Design review of a nanobody against an Actinomycetes acyl carrier protein

The starting design was a 126-residue nanobody (VHH), modelled against a largely helical face of an acyl carrier protein from Actinomycetes.

Target sequence: MSPSEILTHLTAILVRVAEVDSAAVTADKSFVEDLDVDSLVLVEAVVVAEDEFGVRISDDDMEHISTVGELVGHIERASSSAAGETGPAEAAGVGAGSAGQA

Starting nanobody, numbered sequentially rather than by an antibody scheme: DVQLVESGGGLVQAGGSLRVSCAASGRTRRTAAYGWFRQAPGKEREFVAAIEIIGGITYYADSVKGRFTISRDSAKNTVYLQMNSLKPEDTAVYYCAAAEARAGGKSNDVDGYNYWGQGTQVTVSS

The predicted pose of the binder on its target:
Amino acid sequence: MSPSEILTHLTAILVRVAEVDSAAVTADKSFVEDLDVDSLVLVEAVVVAEDEFGVRISDDDMEHISTVGELVGHIERASSSAAGETGPAEAAGVGAGSAGQA
Amino acid sequence: DVQLVESGGGLVQAGGSLRVSCAASGRTRRTAAYGWFRQAPGKEREFVAAIEIIGGITYYADSVKGRFTISRDSAKNTVYLQMNSLKPEDTAVYYCAAAEARAGGKSNDVDGYNYWGQGTQVTVSS
């Protein structure tokens, strides 16, 4: 997934879990200071993001996350490494992909 | 579930220092904050200090600001409370606690914490 696709999905999670205004969510925004997200609610949003993106974010990484872009970056790197489910190109290859790349 | 084990309590002279530790284990993935609380005989459990996982933000009760420091070693999953300039009023059982995400509370409020250790006694003699 691209950074912009990750940001779109993460924004939906933040709206759902933390009741933020989707128009306010940009990469440079701080979760607590700019988006006014309750810090305990923010951990829930990160856990939901881990599950929906199929990634894991370590405690060390969490201690250094304060902005949306920082979280997007961690998700992007972790998702690219988990490319075992990445199939062939769009519609043309999906139906024929019986053997998958794994 | 999260298991919390405190250690390092003891007897110390007024003006002295003590560090208590809290080892966290188990399913800590949803833990949003760790806190220290204390309870003196006949009193309600009161907030002492907290550290939040995201951003590493710390909070302190006014009665301990400037004297106590909370910290966390994420590699060891251990939370510390360094207590300096101890007073007889600091005598209490000190509890480590963990708050789950969406626990419905604040990191400085006992009601926001879901998991608790058994406590370690700190006694400050005059």

The nanobody's CDR2 lay on a hydrophobic patch, with I54 against target L42, V43, V46 and I65, and E52 hydrogen-bonded to target S39. CDR3 reached target L40, V43 and E44, while CDR1's R29 and R30 and framework R72 formed salt bridges with acidic target residues. Nothing was measured in a laboratory: every structure was predicted, and every effect was judged from the computed interface. Each step substituted nanobody residues in the parent sequence, meaning the best design up to that point.

1. A99L, in CDR3, was predicted to stabilize the complex. The alanine had only grazed target L40, whereas the longer leucine packed against it, plausibly covering more hydrophobic surface. Elsewhere, nanobody R27 gained a salt bridge to target D59, and nanobody A101 lost its packing on target E44. A99L entered the parent sequence.

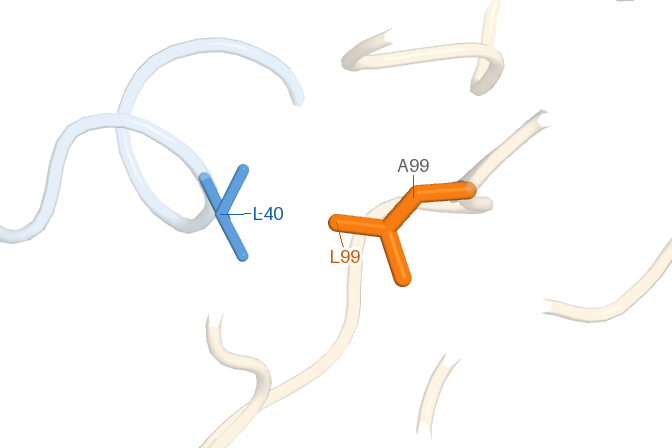
A99L beside target L40, with the old side chain in gray, the new one in orange and the target in blue. These views use one predicted model apiece and draw its polar contacts as dashes; a bond that most other predictions lack is treated as absent in the text.

2. Together, R29W, I53H and I54H were predicted to destabilize the complex severely, and were dropped. In the parent sequence, R29 formed salt bridges with target E50 and D51, I53 lay on target M62, and I54 filled the hydrophobic patch. The variant could not be placed reliably. Losing a positive charge and putting polar rings on a nonpolar surface could both have hurt, but their effects were not separated.

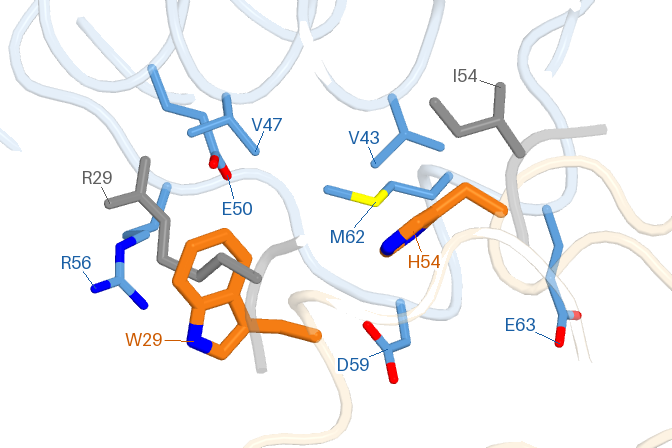
R29W and I54H laid onto the earlier pose, near target V43, V47, E50 and M62.

3. A large destabilization was predicted for I54G, L99E and G104P, which were not kept. Nanobody I54 and L99 had supplied hydrophobic packing, while G104 had only brushed target D38. No dependable pose emerged for the variant. Glycine removed a central side chain, glutamate put a charge where leucine had met target L40, and proline restricted the CDR3 backbone, so any of them might have contributed.

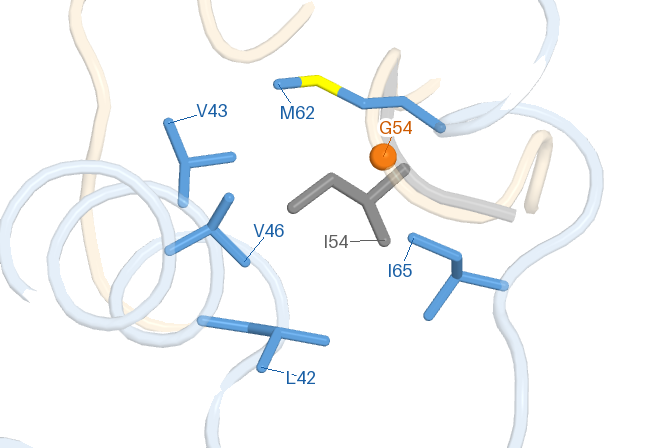
I54G laid onto the earlier pose, among target L42, V43, V46, M62 and I65.

4. E52I, in CDR2, was predicted to stabilize the complex and was carried forward. A hydrogen bond to target S39 gave way to packing on target S39 and L40, suggesting that a suitably shaped nonpolar group fitted here better than a carboxylate. Target S39 also gained packing from nanobody I57 and a hydrogen bond from nanobody Y59. The improvement came even though nanobody R29 lost contact with target V47 and D51.

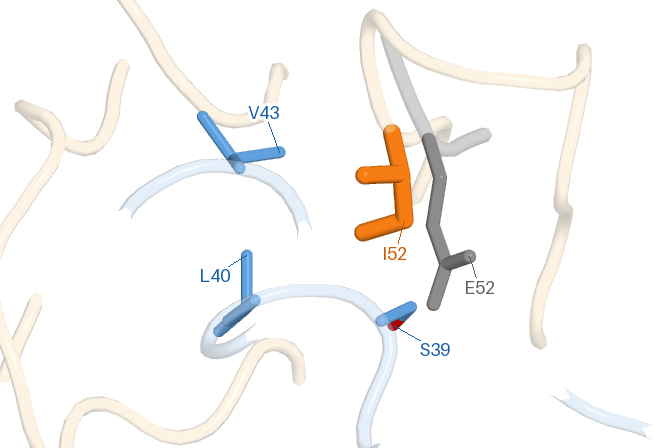
E52I with target S39, L40 and V43.

5. With A101N, predicted stability was essentially unchanged, and the parent sequence stood. Alanine had skimmed target V43 and V47, and asparagine made similarly faint contact with target L40, V43 and E44. Nanobody R29 regained its salt bridge to target D51, while nanobody I52 lost its packing on target L40.

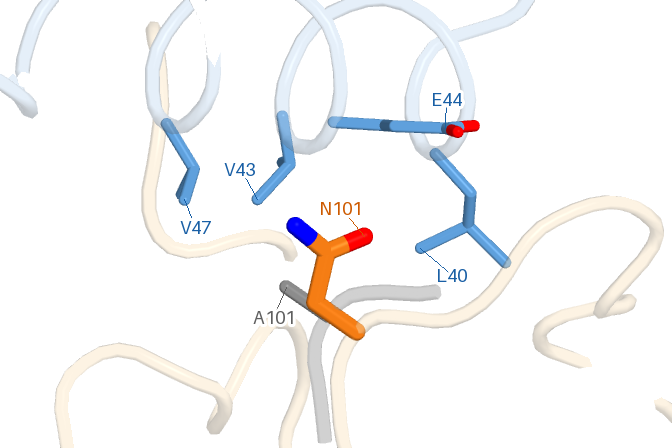
A101N with target L40, V43, E44 and V47.

6. The CDR1 substitution R30G was predicted to destabilize the complex and was discarded. The arginine, initially paired with target E44, by now formed salt bridges with target E50 and D59, packed against target V47 and M62, and hydrogen-bonded to the backbone of target I57. Glycine held no lasting contact. A long, positively charged side chain appeared to suit this border between hydrophobic and acidic surface.

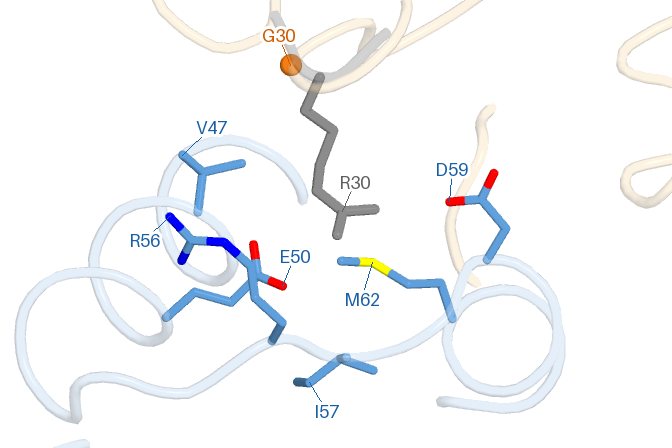
R30G with target V47, E50, R56, I57, D59 and M62.

7. Y59F lowered the predicted stability of the complex, so tyrosine stayed. Its hydrogen bond to target S39 disappeared, and phenylalanine scarcely reached that residue. Because the side chains differ only by a hydroxyl, this pointed fairly directly to the value of the hydrogen bond.

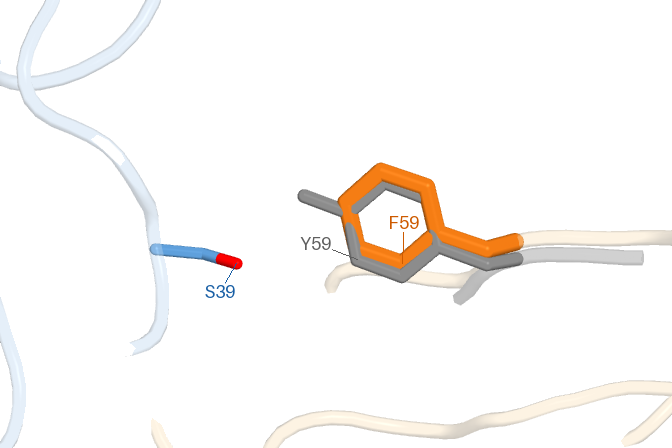
Y59F beside target S39.

8. The combination of I54V, A101V and S107Y was predicted to stabilize the complex, and all three joined the parent sequence. Nanobody V54 kept the same hydrophobic partners as isoleucine, and Y107, like serine, only brushed target L40. The clearest change was at nanobody V101, which packed against target E44 where alanine had made only light contacts nearby. That may have helped, but no substitution was tested alone.

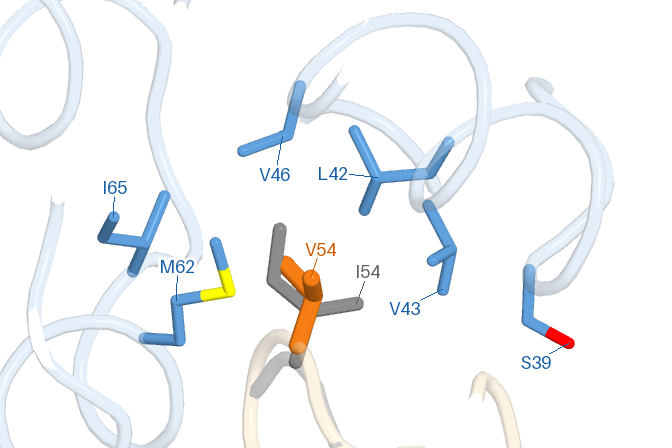
I54V with target S39, L42, V43, V46, M62 and I65.

9. R27H, I53K and G55N were predicted to destabilize the complex greatly and were left behind. Beforehand, nanobody R27 had paired with target D59, I53 had rested on target V43, and G55 had made backbone hydrogen bonds with target M62 and I65. The variant had no trustworthy pose. A lysine charge against hydrophobic surface was one plausible cause, though it could not be singled out.

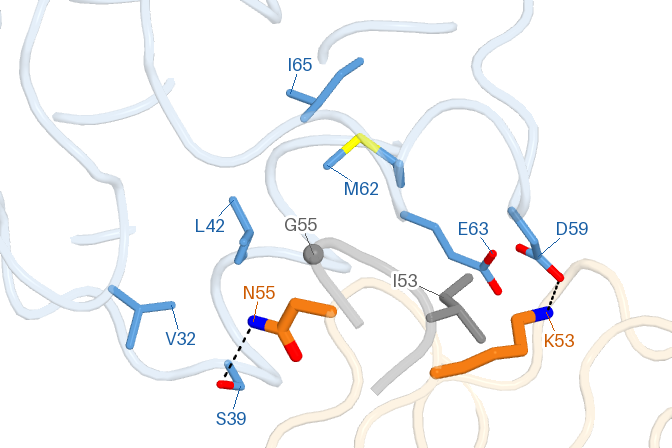
G55N and I53K near target L42, D59, M62, E63 and I65.

10. For G55N with R102E, the prediction was a less stable complex, and neither was retained. Nanobody N55 kept the backbone bond to target M62 and gained contact with target S66, but the backbone bond to target I65 went, as did the one from nanobody G56 to target E63. Nanobody R102 had packed on target E44, and glutamate placed a like charge beside it. Either repulsion or disturbed backbone pairing could explain the loss. The surviving pose suggested that G55N alone had not caused the larger drop in step 9.

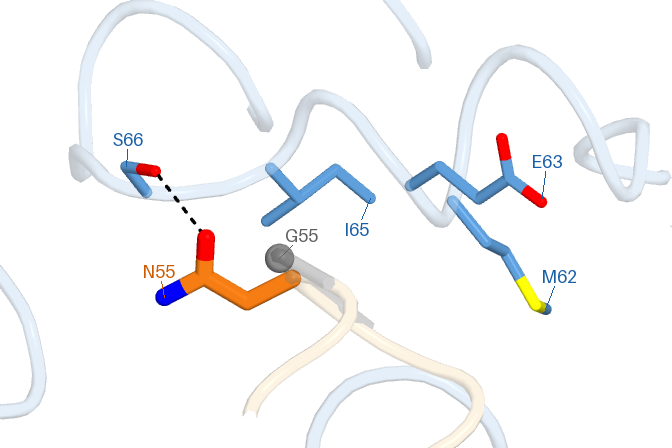
G55N with target M62, E63, I65 and S66.

11. R27M was predicted to be neutral for stability and was not adopted. The salt bridge to target D59 vanished, and methionine found no regular partner. Meanwhile, nanobody I53 gained a backbone hydrogen bond to target E63, and nanobody S74 packed on target D60. The bridge seemed either dispensable or readily compensated.

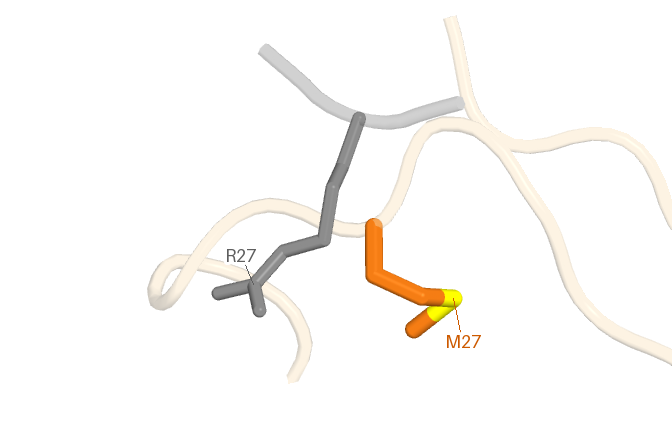
R27M with the old nanobody laid onto the new pose and no target residue near enough to draw.

12. I52L was predicted to destabilize the complex sharply, so isoleucine remained. Leucine still packed on target S39 and L40 and also reached target V43, while nanobody I53 gained packing on target M62. These contacts did not explain the loss. Isoleucine branches closer to the backbone than leucine, and that shape may have mattered to the loop's fit.

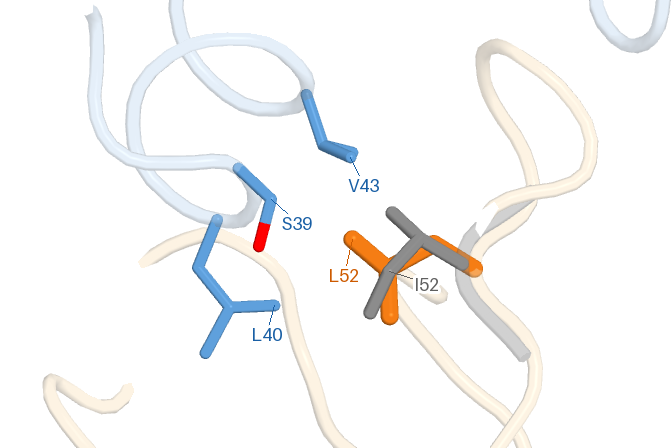
I52L with target S39, L40 and V43.

13. Predicted stability hardly moved with L99I, and the parent sequence kept leucine. Packing on target L40 faded to a light touch, and nanobody R72 lost its salt bridge to target E63. Close packing on target L40 was therefore probably not the whole explanation for step 1, since either bulky aliphatic residue served here.

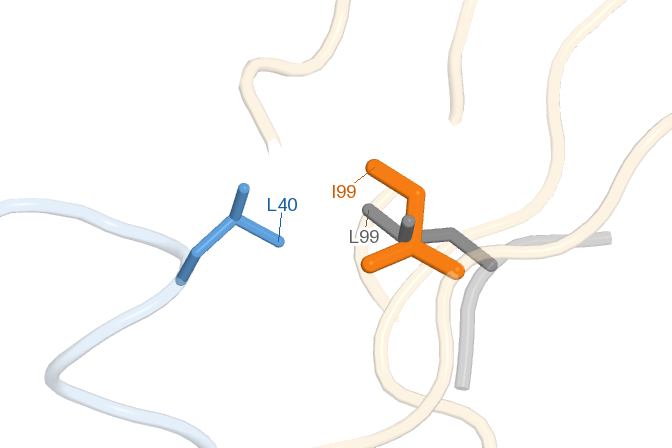
L99I beside target L40.

14. R27T and I53V were jointly predicted to stabilize the complex, and both were carried forward. Threonine gave up the salt bridge to target D59 without replacing it, valine kept isoleucine's packing on target V43, and nanobody I57 lost its packing on target S39. The contacts did not account for the gain, and neither substitution could be credited separately.

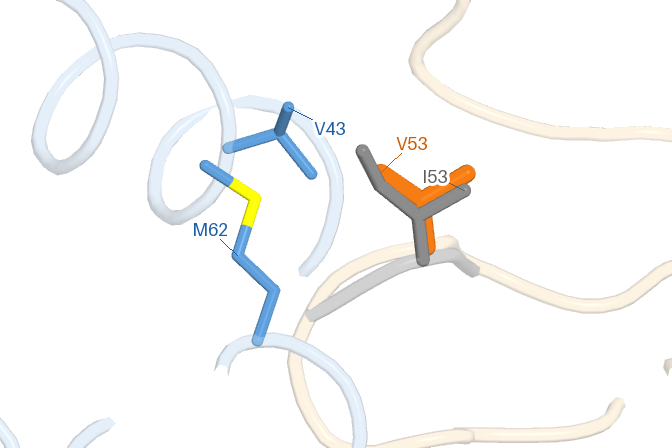
I53V with target V43 and M62.

15. R29S made no appreciable difference to predicted stability and was not taken up. The arginine no longer held its original salt bridges and instead lay against the like-charged target R56. Serine made no persistent contact, so lost packing and relieved repulsion may have cancelled out.

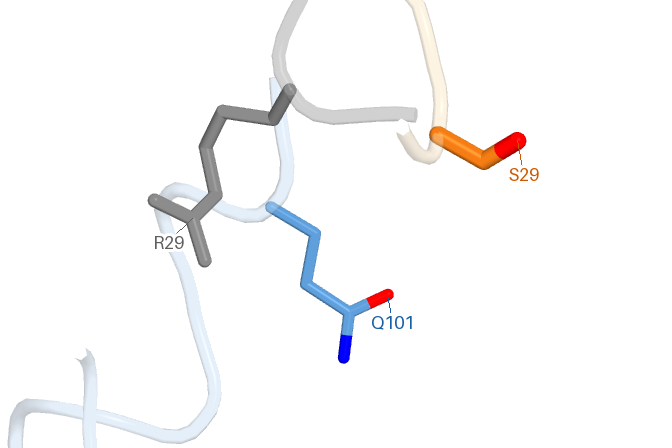
R29S with the old nanobody laid onto the new pose and target Q101 drawn.

16. I52L, now made in the updated parent sequence, was predicted to destabilize the complex strongly and was rejected. Leucine again added target V43 to the packing on target S39 and L40. Nanobody I57 regained packing on target S39, while nanobody V101 lost it on target V47. The contacts offered no clear cause, but the repeated result supported a specific preference for isoleucine.

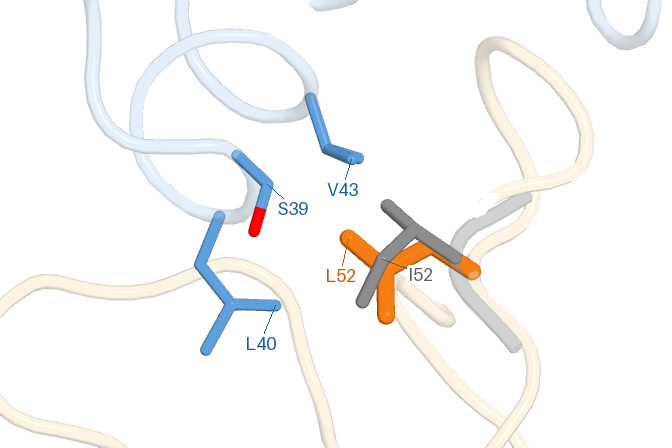
I52L in the updated parent sequence, with target S39, L40 and V43.

The best design came from step 14 and carried R27T, E52I, I53V, I54V, A99L, A101V and S107Y. It was predicted to form a far more stable complex than the starting design, with a confidently modelled interface.

Final sequence: DVQLVESGGGLVQAGGSLRVSCAASGTTRRTAAYGWFRQAPGKEREFVAAIIVVGGITYYADSVKGRFTISRDSAKNTVYLQMNSLKPEDTAVYYCAALEVRAGGKYNDVDGYNYWGQGTQVTVSS

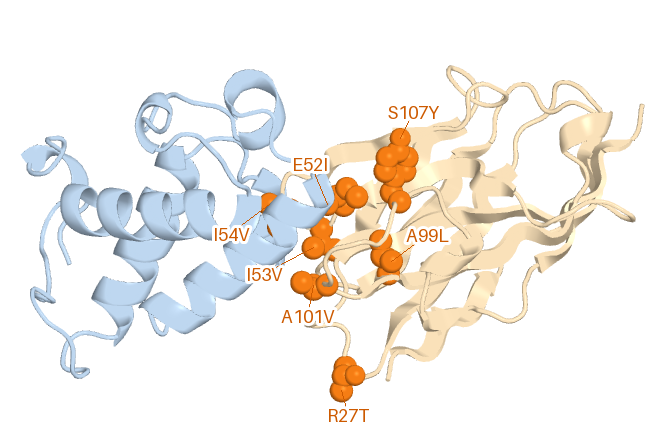
The whole final complex, with the target in pale blue, the nanobody in pale orange and side chains that differ from the start as orange spheres.

Overall, the predictions favored an aliphatic CDR2 core: isoleucine at nanobody position 52 against target S39 and L40, and branched hydrophobic residues at 53 and 54, valines in the best design, over target L42, V43, V46, M62 and I65. In CDR3, leucine or isoleucine at 99 suited target L40, and valine at 101 covered target E44 and V47, although its own contribution was never isolated.

Around that core, the favored design kept the nanobody's Y59 hydroxyl for target S39, its G55 and G56 for backbone pairing with target M62 and E63, and its arginine at 30. Framework R72 paired with target D59 and E63 but was never varied, while the arginines at nanobody positions 27 and 29 were replaceable. The predictions argued most directly against nanobody leucine at 52, glycine at 30 and phenylalanine at 59. Less certainly, because these came in combinations, they disfavored polar or charged residues in the hydrophobic core, loss of the side chain at 54, asparagine at 55, and an acidic residue facing target E44.